The target is the LtfC/p132/Gp6 beta-sandwich domain-containing protein.

Target sequence: MTAATYDLVIDQGSDFAIDLTITEGGTAKNLTGYSGRAQIRTTHAATSTSASFTVTIVNAANGTMKLELQAATTTALAAGRYVYDLEIHTANDATVKRLIQGSVTINQQVTR

Starting nanobody, numbered sequentially along the chain: EVQLVESGGGLVQAGGSLRLSCVASGIIVEDATLAWYRQPPGNERDWVATIVGDILRYADSVKGRFTVSRDNAKNTLYLQMNSLEPEDTATYYCWDNKYRIWGQGTLVTVSS

Modelled complex:
Amino acid sequence: MTAATYDLVIDQGSDFAIDLTITEGGTAKNLTGYSGRAQIRTTHAATSTSASFTVTIVNAANGTMKLELQAATTTALAAGRYVYDLEIHTANDATVKRLIQGSVTINQQVTR
Amino acid sequence: EVQLVESGGGLVQAGGSLRLSCVASGIIVEDATLAWYRQPPGNERDWVATIVGDILRYADSVKGRFTVSRDNAKNTLYLQMNSLEPEDTATYYCWDNKYRIWGQGTLVTVSS
Repeated sequence: MTAATYDLVIDQGSDFAIDLTITEGGTAKNLTGYSGRAQIRTTHAATSTSASFTVTIVNAANGTMKLELQAATTTALAAGRYVYDLEIHTANDATVKRLIQGSVTINQQVTR
Repeated sequence: EVQLVESGGGLVQAGGSLRLSCVASGIIVEDATLAWYRQPPGNERDWVATIVGDILRYADSVKGRFTVSRDNAKNTLYLQMNSLEPEDTATYYCWDNKYRIWGQGTLVTVSS
């Protein structure tokens, strides 16, 4: 399965949040039993993460989740271009599905 | 040549439902990043929803009331609008991210 490409732009120093509805076969996917994770790295091969999104399942039955970075995290990220993906997984490592991947651009803040 | 044609607008009473269609030619809806926007009378065009891969995003003002879907056999994007309120009155536009093409729009009027 190939994850869709979805590029993000995040302003350094600001909170970032997006809400997503996940579908399967054209209908909302039931996320009961799933957790999400999403990491930001400088490159796909980087051995350390630059940041991790907080991924919250908002309404599992309706396939809704939220990706967030707090302002403290976006302040600590150097301006520039990064890569990320978002995946969902079940307990006991039974299933892992990558939902989206792409670039994250951190725009330089001026006011500090 | 890429074209997007919206239809399904009309007059509906508050609390009612309406389904808008966006028929595409020159692009494959299944593969596209598509969005719905609306322009209330005398105002700027506001984002309503986006579909990319298995991911849907909705503006806060329409979450839980509006649903986006595709019919790949008909190469059509839909916007199902439920629990309509007078504030939803607008011309609704379909938009393609890759070619930056708008449709001509379809007017939705919600009466009290």

All structures and outcomes here come from computation, and none has been measured in an experiment.

The first variant, I55D in the nanobody's CDR2, ranks far worse than the starting sequence, which remains the working design. I55 rests against a hydrophobic patch formed by target L20, I22, L99 and I100, and with aspartate there the nanobody cannot be placed reliably. Burying a charge among these side chains is probably too costly.

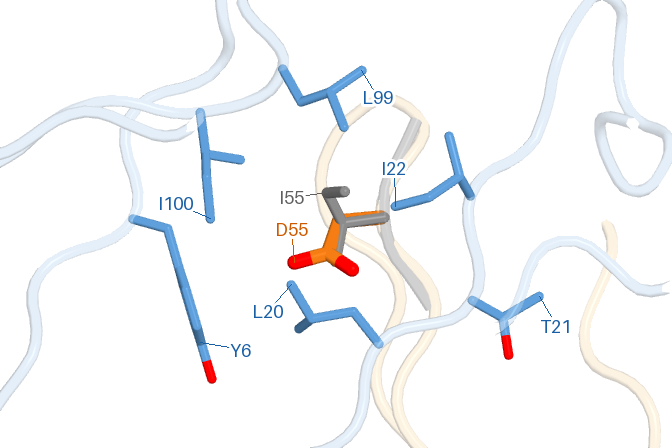
I55D laid onto the earlier design's pose near target L20, I22, L99 and I100, with the old side chain gray, the new one orange and target residues blue. In every panel, a dashed line is a polar contact in that particular model; the text goes by what most predictions agree on, which may be fewer bonds.

Pairing D54F with L56T gives a poorer predicted binder. Binder D54 and L56 form backbone-to-backbone hydrogen bonds with target T23 and T21, respectively, much as neighbouring strands do in a sheet. The variant's modelled position is uncertain, and the loss cannot be assigned to either mutation alone.

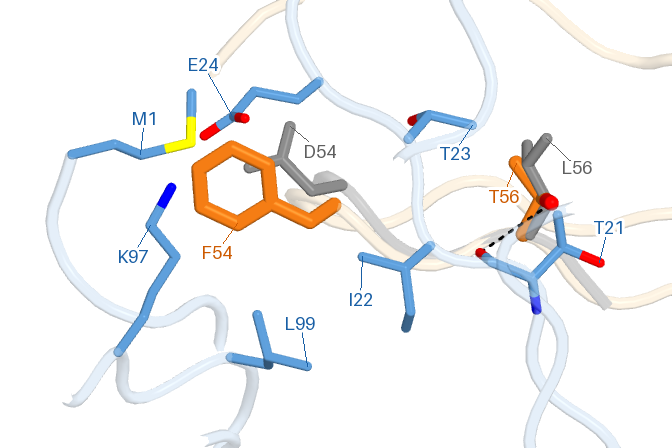
D54F and L56T beside target T21, I22, T23 and K97.

With V52K, computed binding goes down sharply. V52 lies against the ring of target Y6, whereas the lysine variant yields no dependable complex. A long, charged side chain likely fits badly in this nonpolar contact.

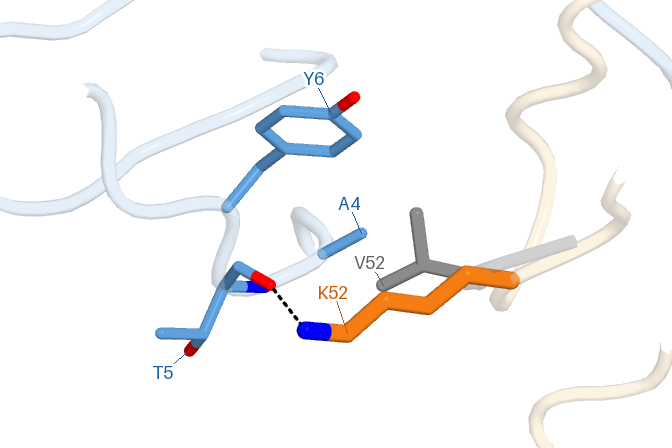
V52K with target A4, T5 and Y6.

The charge reversal R57E ranks far worse. R57 hydrogen-bonds to target Y6 and lies across Y6, I18 and L20. The glutamate variant has no well-defined placement, perhaps because a carboxylate on a shorter chain covers this largely hydrophobic surface poorly.

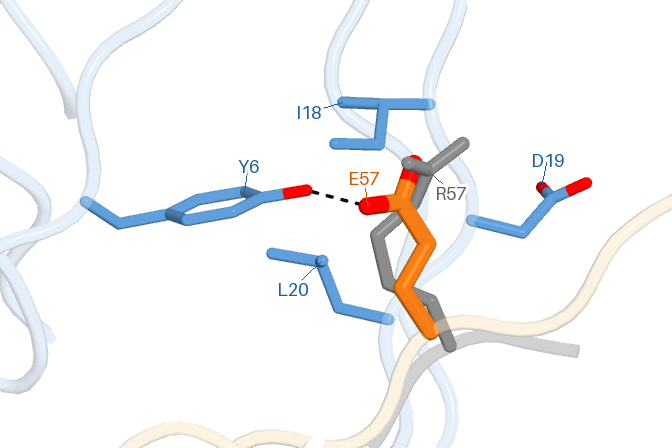
R57E near target Y6, I18, D19 and L20.

L56M makes a much poorer predicted binder. Besides its backbone hydrogen bond, L56 makes close contact with target T21 and T23. Methionine is also hydrophobic, yet it leaves the complex uncertain. Leucine's branched shape may matter, though the contacts do not explain so large a drop.

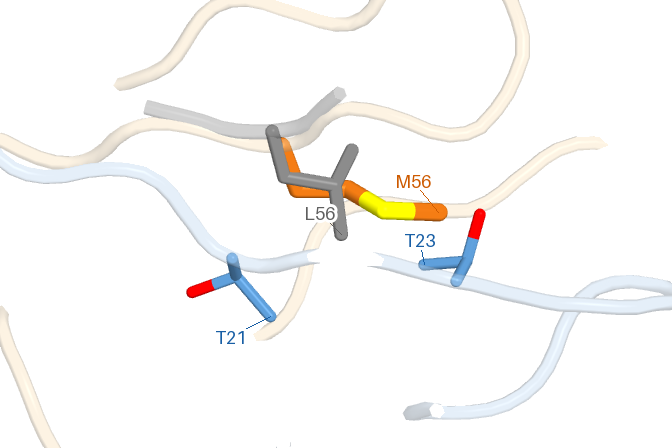
L56M laid onto the earlier pose, next to target T21 and T23.

Combining G53E and L56Y sends computed binding far down. Binder G53 only grazes target A4, while L56 sits along the target strand at T21 and T23. The variant adds a charge at one site and a bulky ring at the other, and without a trustworthy structure either could be responsible.

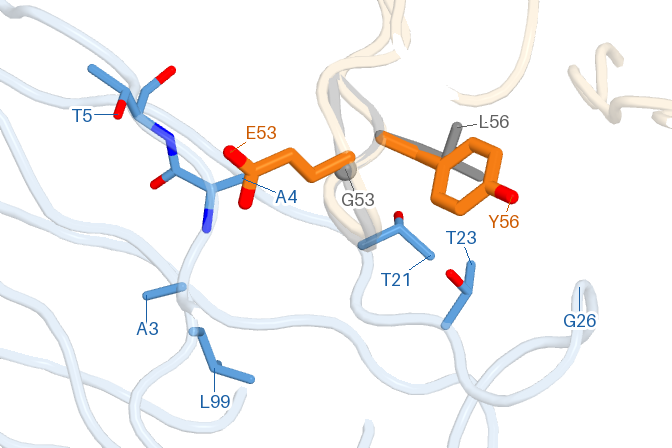
G53E and L56Y superimposed on the earlier pose, with target A4, T21 and T23.

L56D also ranks far worse, and the nanobody's position is again unresolved. Aspartate could in principle keep the backbone bond to target T21, but it lacks leucine's nonpolar surface and is less suited to a strand, either of which may unsettle the pairing.

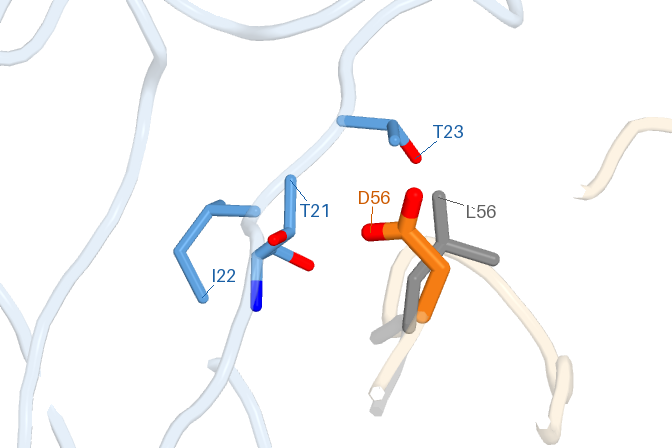
L56D laid onto the earlier pose beside target T21, I22 and T23.

The variant carrying G53I and R57I is a better predicted binder and becomes the working design. I53 settles against target A4, which glycine hardly reached. I57 gives up the hydrogen bond to target Y6 but keeps contact with Y6, I18 and L20. A nonpolar side chain plausibly suits that surface, although this variant does not separate the two mutations.

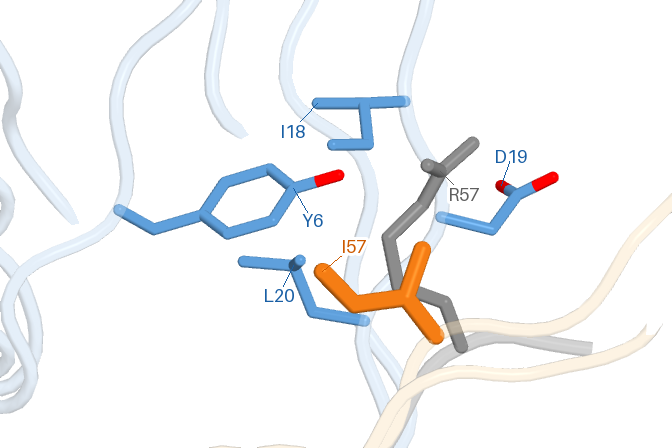
R57I with target Y6, I18, D19 and L20.

With the reversion I53G plus I55V, computed binding goes up, and both are carried forward. Position 53 loses most of its contact with target A4, while V55 still meets target L20, I22 and I100. Binder D54 also gains a salt bridge to target K97, suggesting that the loop seats a little differently. The working design now differs from the start only by I55V and R57I, so its advantage does not require isoleucine at 53.

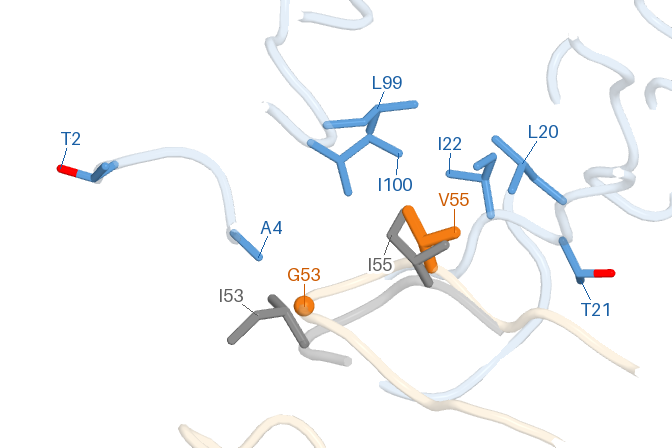
I53G and I55V near target A4, L20, I22 and I100.

V55L together with L56R ranks far worse than the working design. No reliable complex emerges to replace the contacts of V55 with the hydrophobic patch and of L56 with the target strand. The result fits the earlier losses on replacing L56, but leucine's different branching at 55 may contribute too.

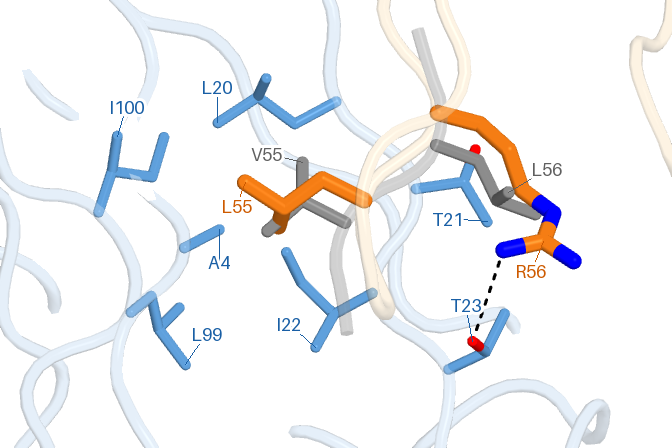
V55L and L56R beside target L20, T21, I22, T23 and I100.

V52A gives a better predicted binder and joins the working design. Valine pressed against target A4 and Y6, whereas alanine only brushes A4, T5, Y6 and I100. The gains appear elsewhere: binder T33 hydrogen-bonds to the backbone of target T5, binder T50 meets target Y6, and binder V55 reaches target L99. Removing bulk at 52 seems to let the surrounding surfaces come closer.

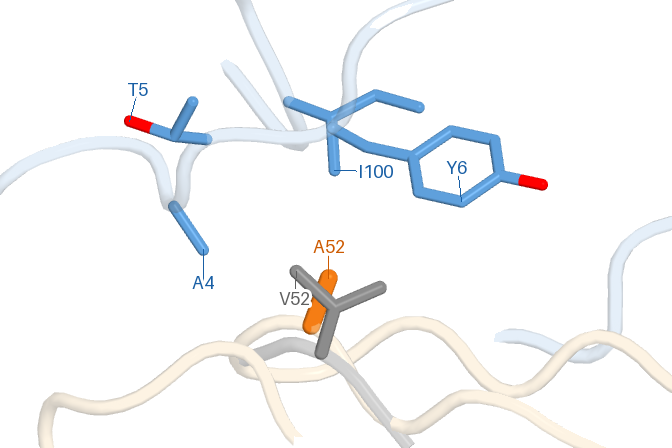
V52A with target A4, T5, Y6 and I100.

L34M, in CDR1, leaves computed binding essentially unchanged and is not kept. Neither leucine nor methionine makes a lasting contact with the target, which probably explains the indifference.

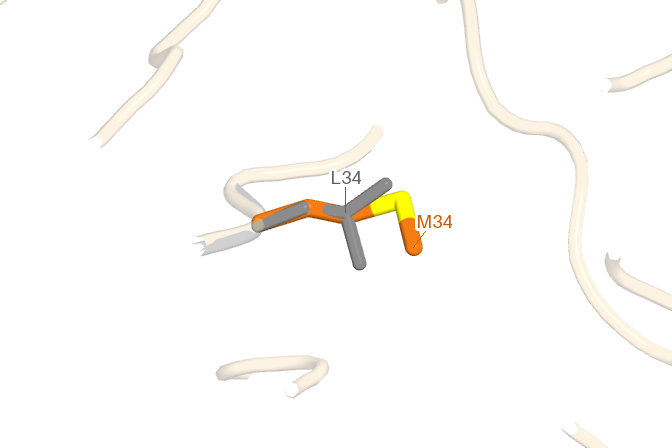
L34M, with no target residue close enough to draw.

G53F ranks worse. The phenylalanine lies against target A3 and A4, where glycine only skimmed A4, so lost contact does not explain the result. Glycine may allow a backbone turn that is harder for other residues to adopt, though that cost would have to be modest enough for G53I to have ranked better alongside R57I.

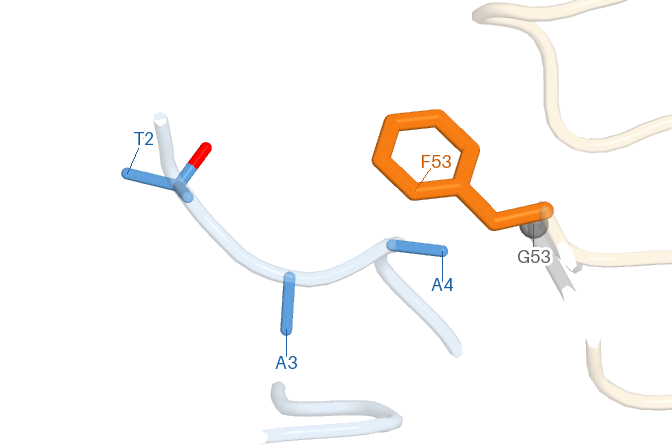
G53F next to target T2, A3 and A4.

T33N combined with A52M is a far poorer predicted binder. N33 loses the hydrogen bond to the backbone of target T5 and scarcely reaches that residue. M52 contacts target A4 and Y6, much as valine did, and binder T50 loses its contact with Y6. Renewed bulk at 52 may hold the surfaces apart, but its effect cannot be separated from that of T33N.

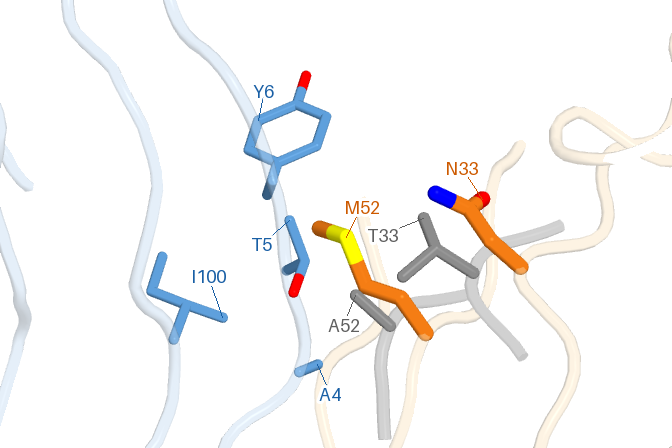
T33N and A52M with target A4, T5, Y6 and I100.

The CDR1 pair D31N and A32S ranks about level with the working design and is not adopted. Neither position engages the target consistently before or after, so removing a charge and adding a hydroxyl appear to matter little here.

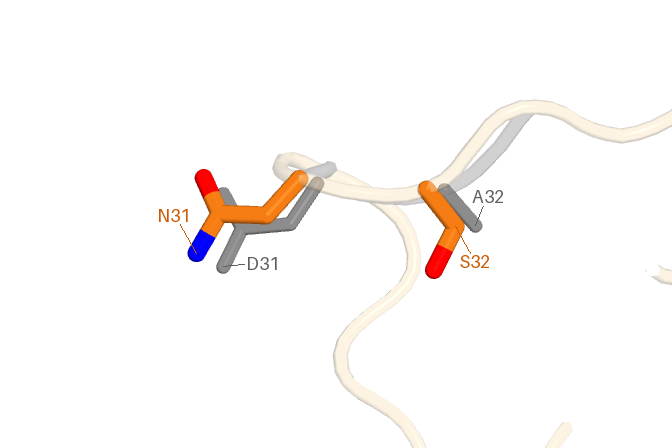
D31N and A32S, with no target residue within drawing range.

When G53L and V55I are made together, computed binding goes down. L53 gains contact with target A4, but I55 keeps only I22 and I100 of the target patch, losing L20 and L99. The salt bridge from binder D54 to target K97 also disappears. This roughly mirrors the earlier move to G53 and V55, suggesting that the smaller pair seats the loop better, without showing which position matters more.

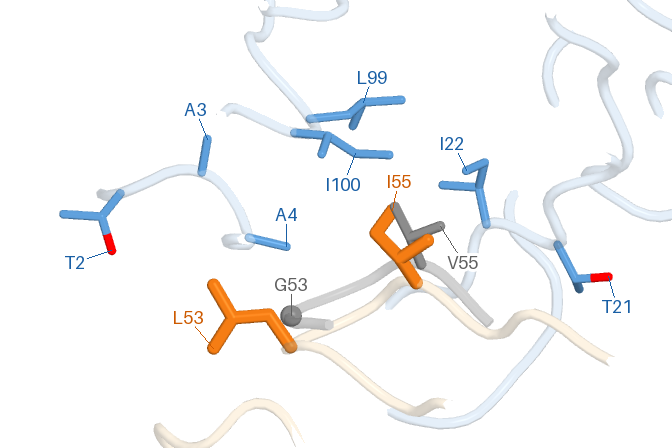
G53L and V55I near target A4, I22, L99 and I100.

I28D with D31N makes no appreciable difference to computed binding, and the working design stays as it is. Position 28 has no persistent contact with the target in either form. N31 now touches target M1, but this contact at the end of the chain brings no evident benefit.

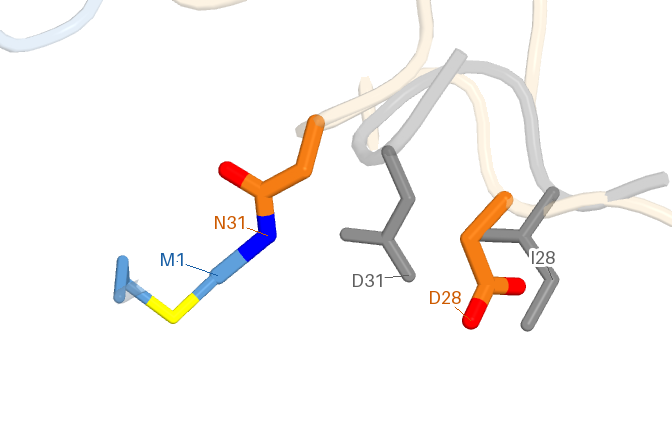
I28D and D31N with target M1.

A32S alone ranks about the same and is left out. As when it accompanied D31N, neither alanine nor serine holds a contact with the target.

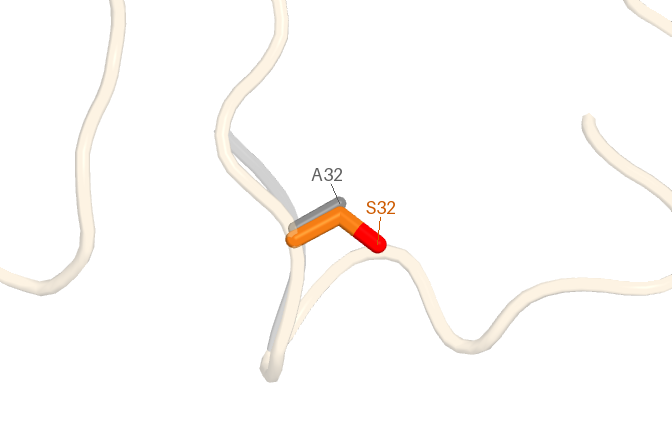
A32S, with no target residue near enough to show.

The best design overall carries V52A, I55V and R57I. It ranks far better than the start, and its interface is predicted with confidence.

Final sequence: EVQLVESGGGLVQAGGSLRLSCVASGIIVEDATLAWYRQPPGNERDWVATIAGDVLIYADSVKGRFTVSRDNAKNTLYLQMNSLEPEDTATYYCWDNKYRIWGQGTLVTVSS

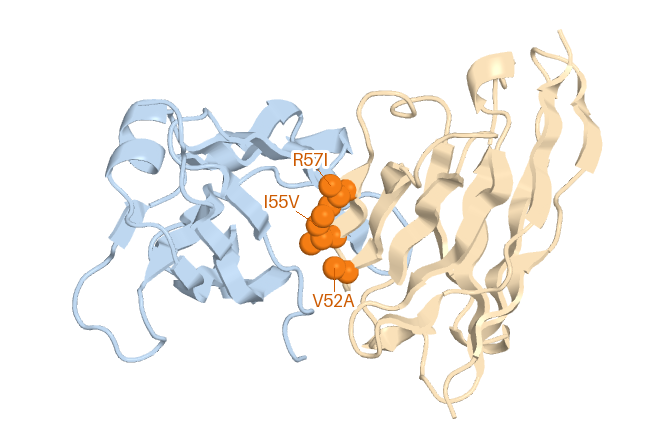
The whole final complex, with the target pale blue, the binder pale orange and the side chains that differ from the start as orange spheres.

Against this target, the predictions favor a CDR2 that pairs its backbone with target T21 and T23 and lays compact nonpolar side chains on the adjoining surface. Binder V55 covers target L20, I22, L99 and I100, and binder I57 covers target Y6, I18 and L20, although neither mutation was tested alone. Leucine is preferred at 56, where every variant with a replacement ranks worse, even the one with methionine. Small residues are favored just before this stretch: glycine at 53, and alanine at 52, which appears to let binder T33 and T50 reach target T5 and Y6.

The best model also has salt bridges from binder D54 to target K97 and from framework K63 to target D19, though their individual worth is unknown. Binder D60 sits near the like-charged target D19 and was never varied. The predictions argue against charges at 52 and 55, acidic residues at 56 and 57, and adding bulk at 52 or 53 merely to gain contact. The mutations tried at CDR1 positions 28, 31, 32 and 34 offer no predicted gain.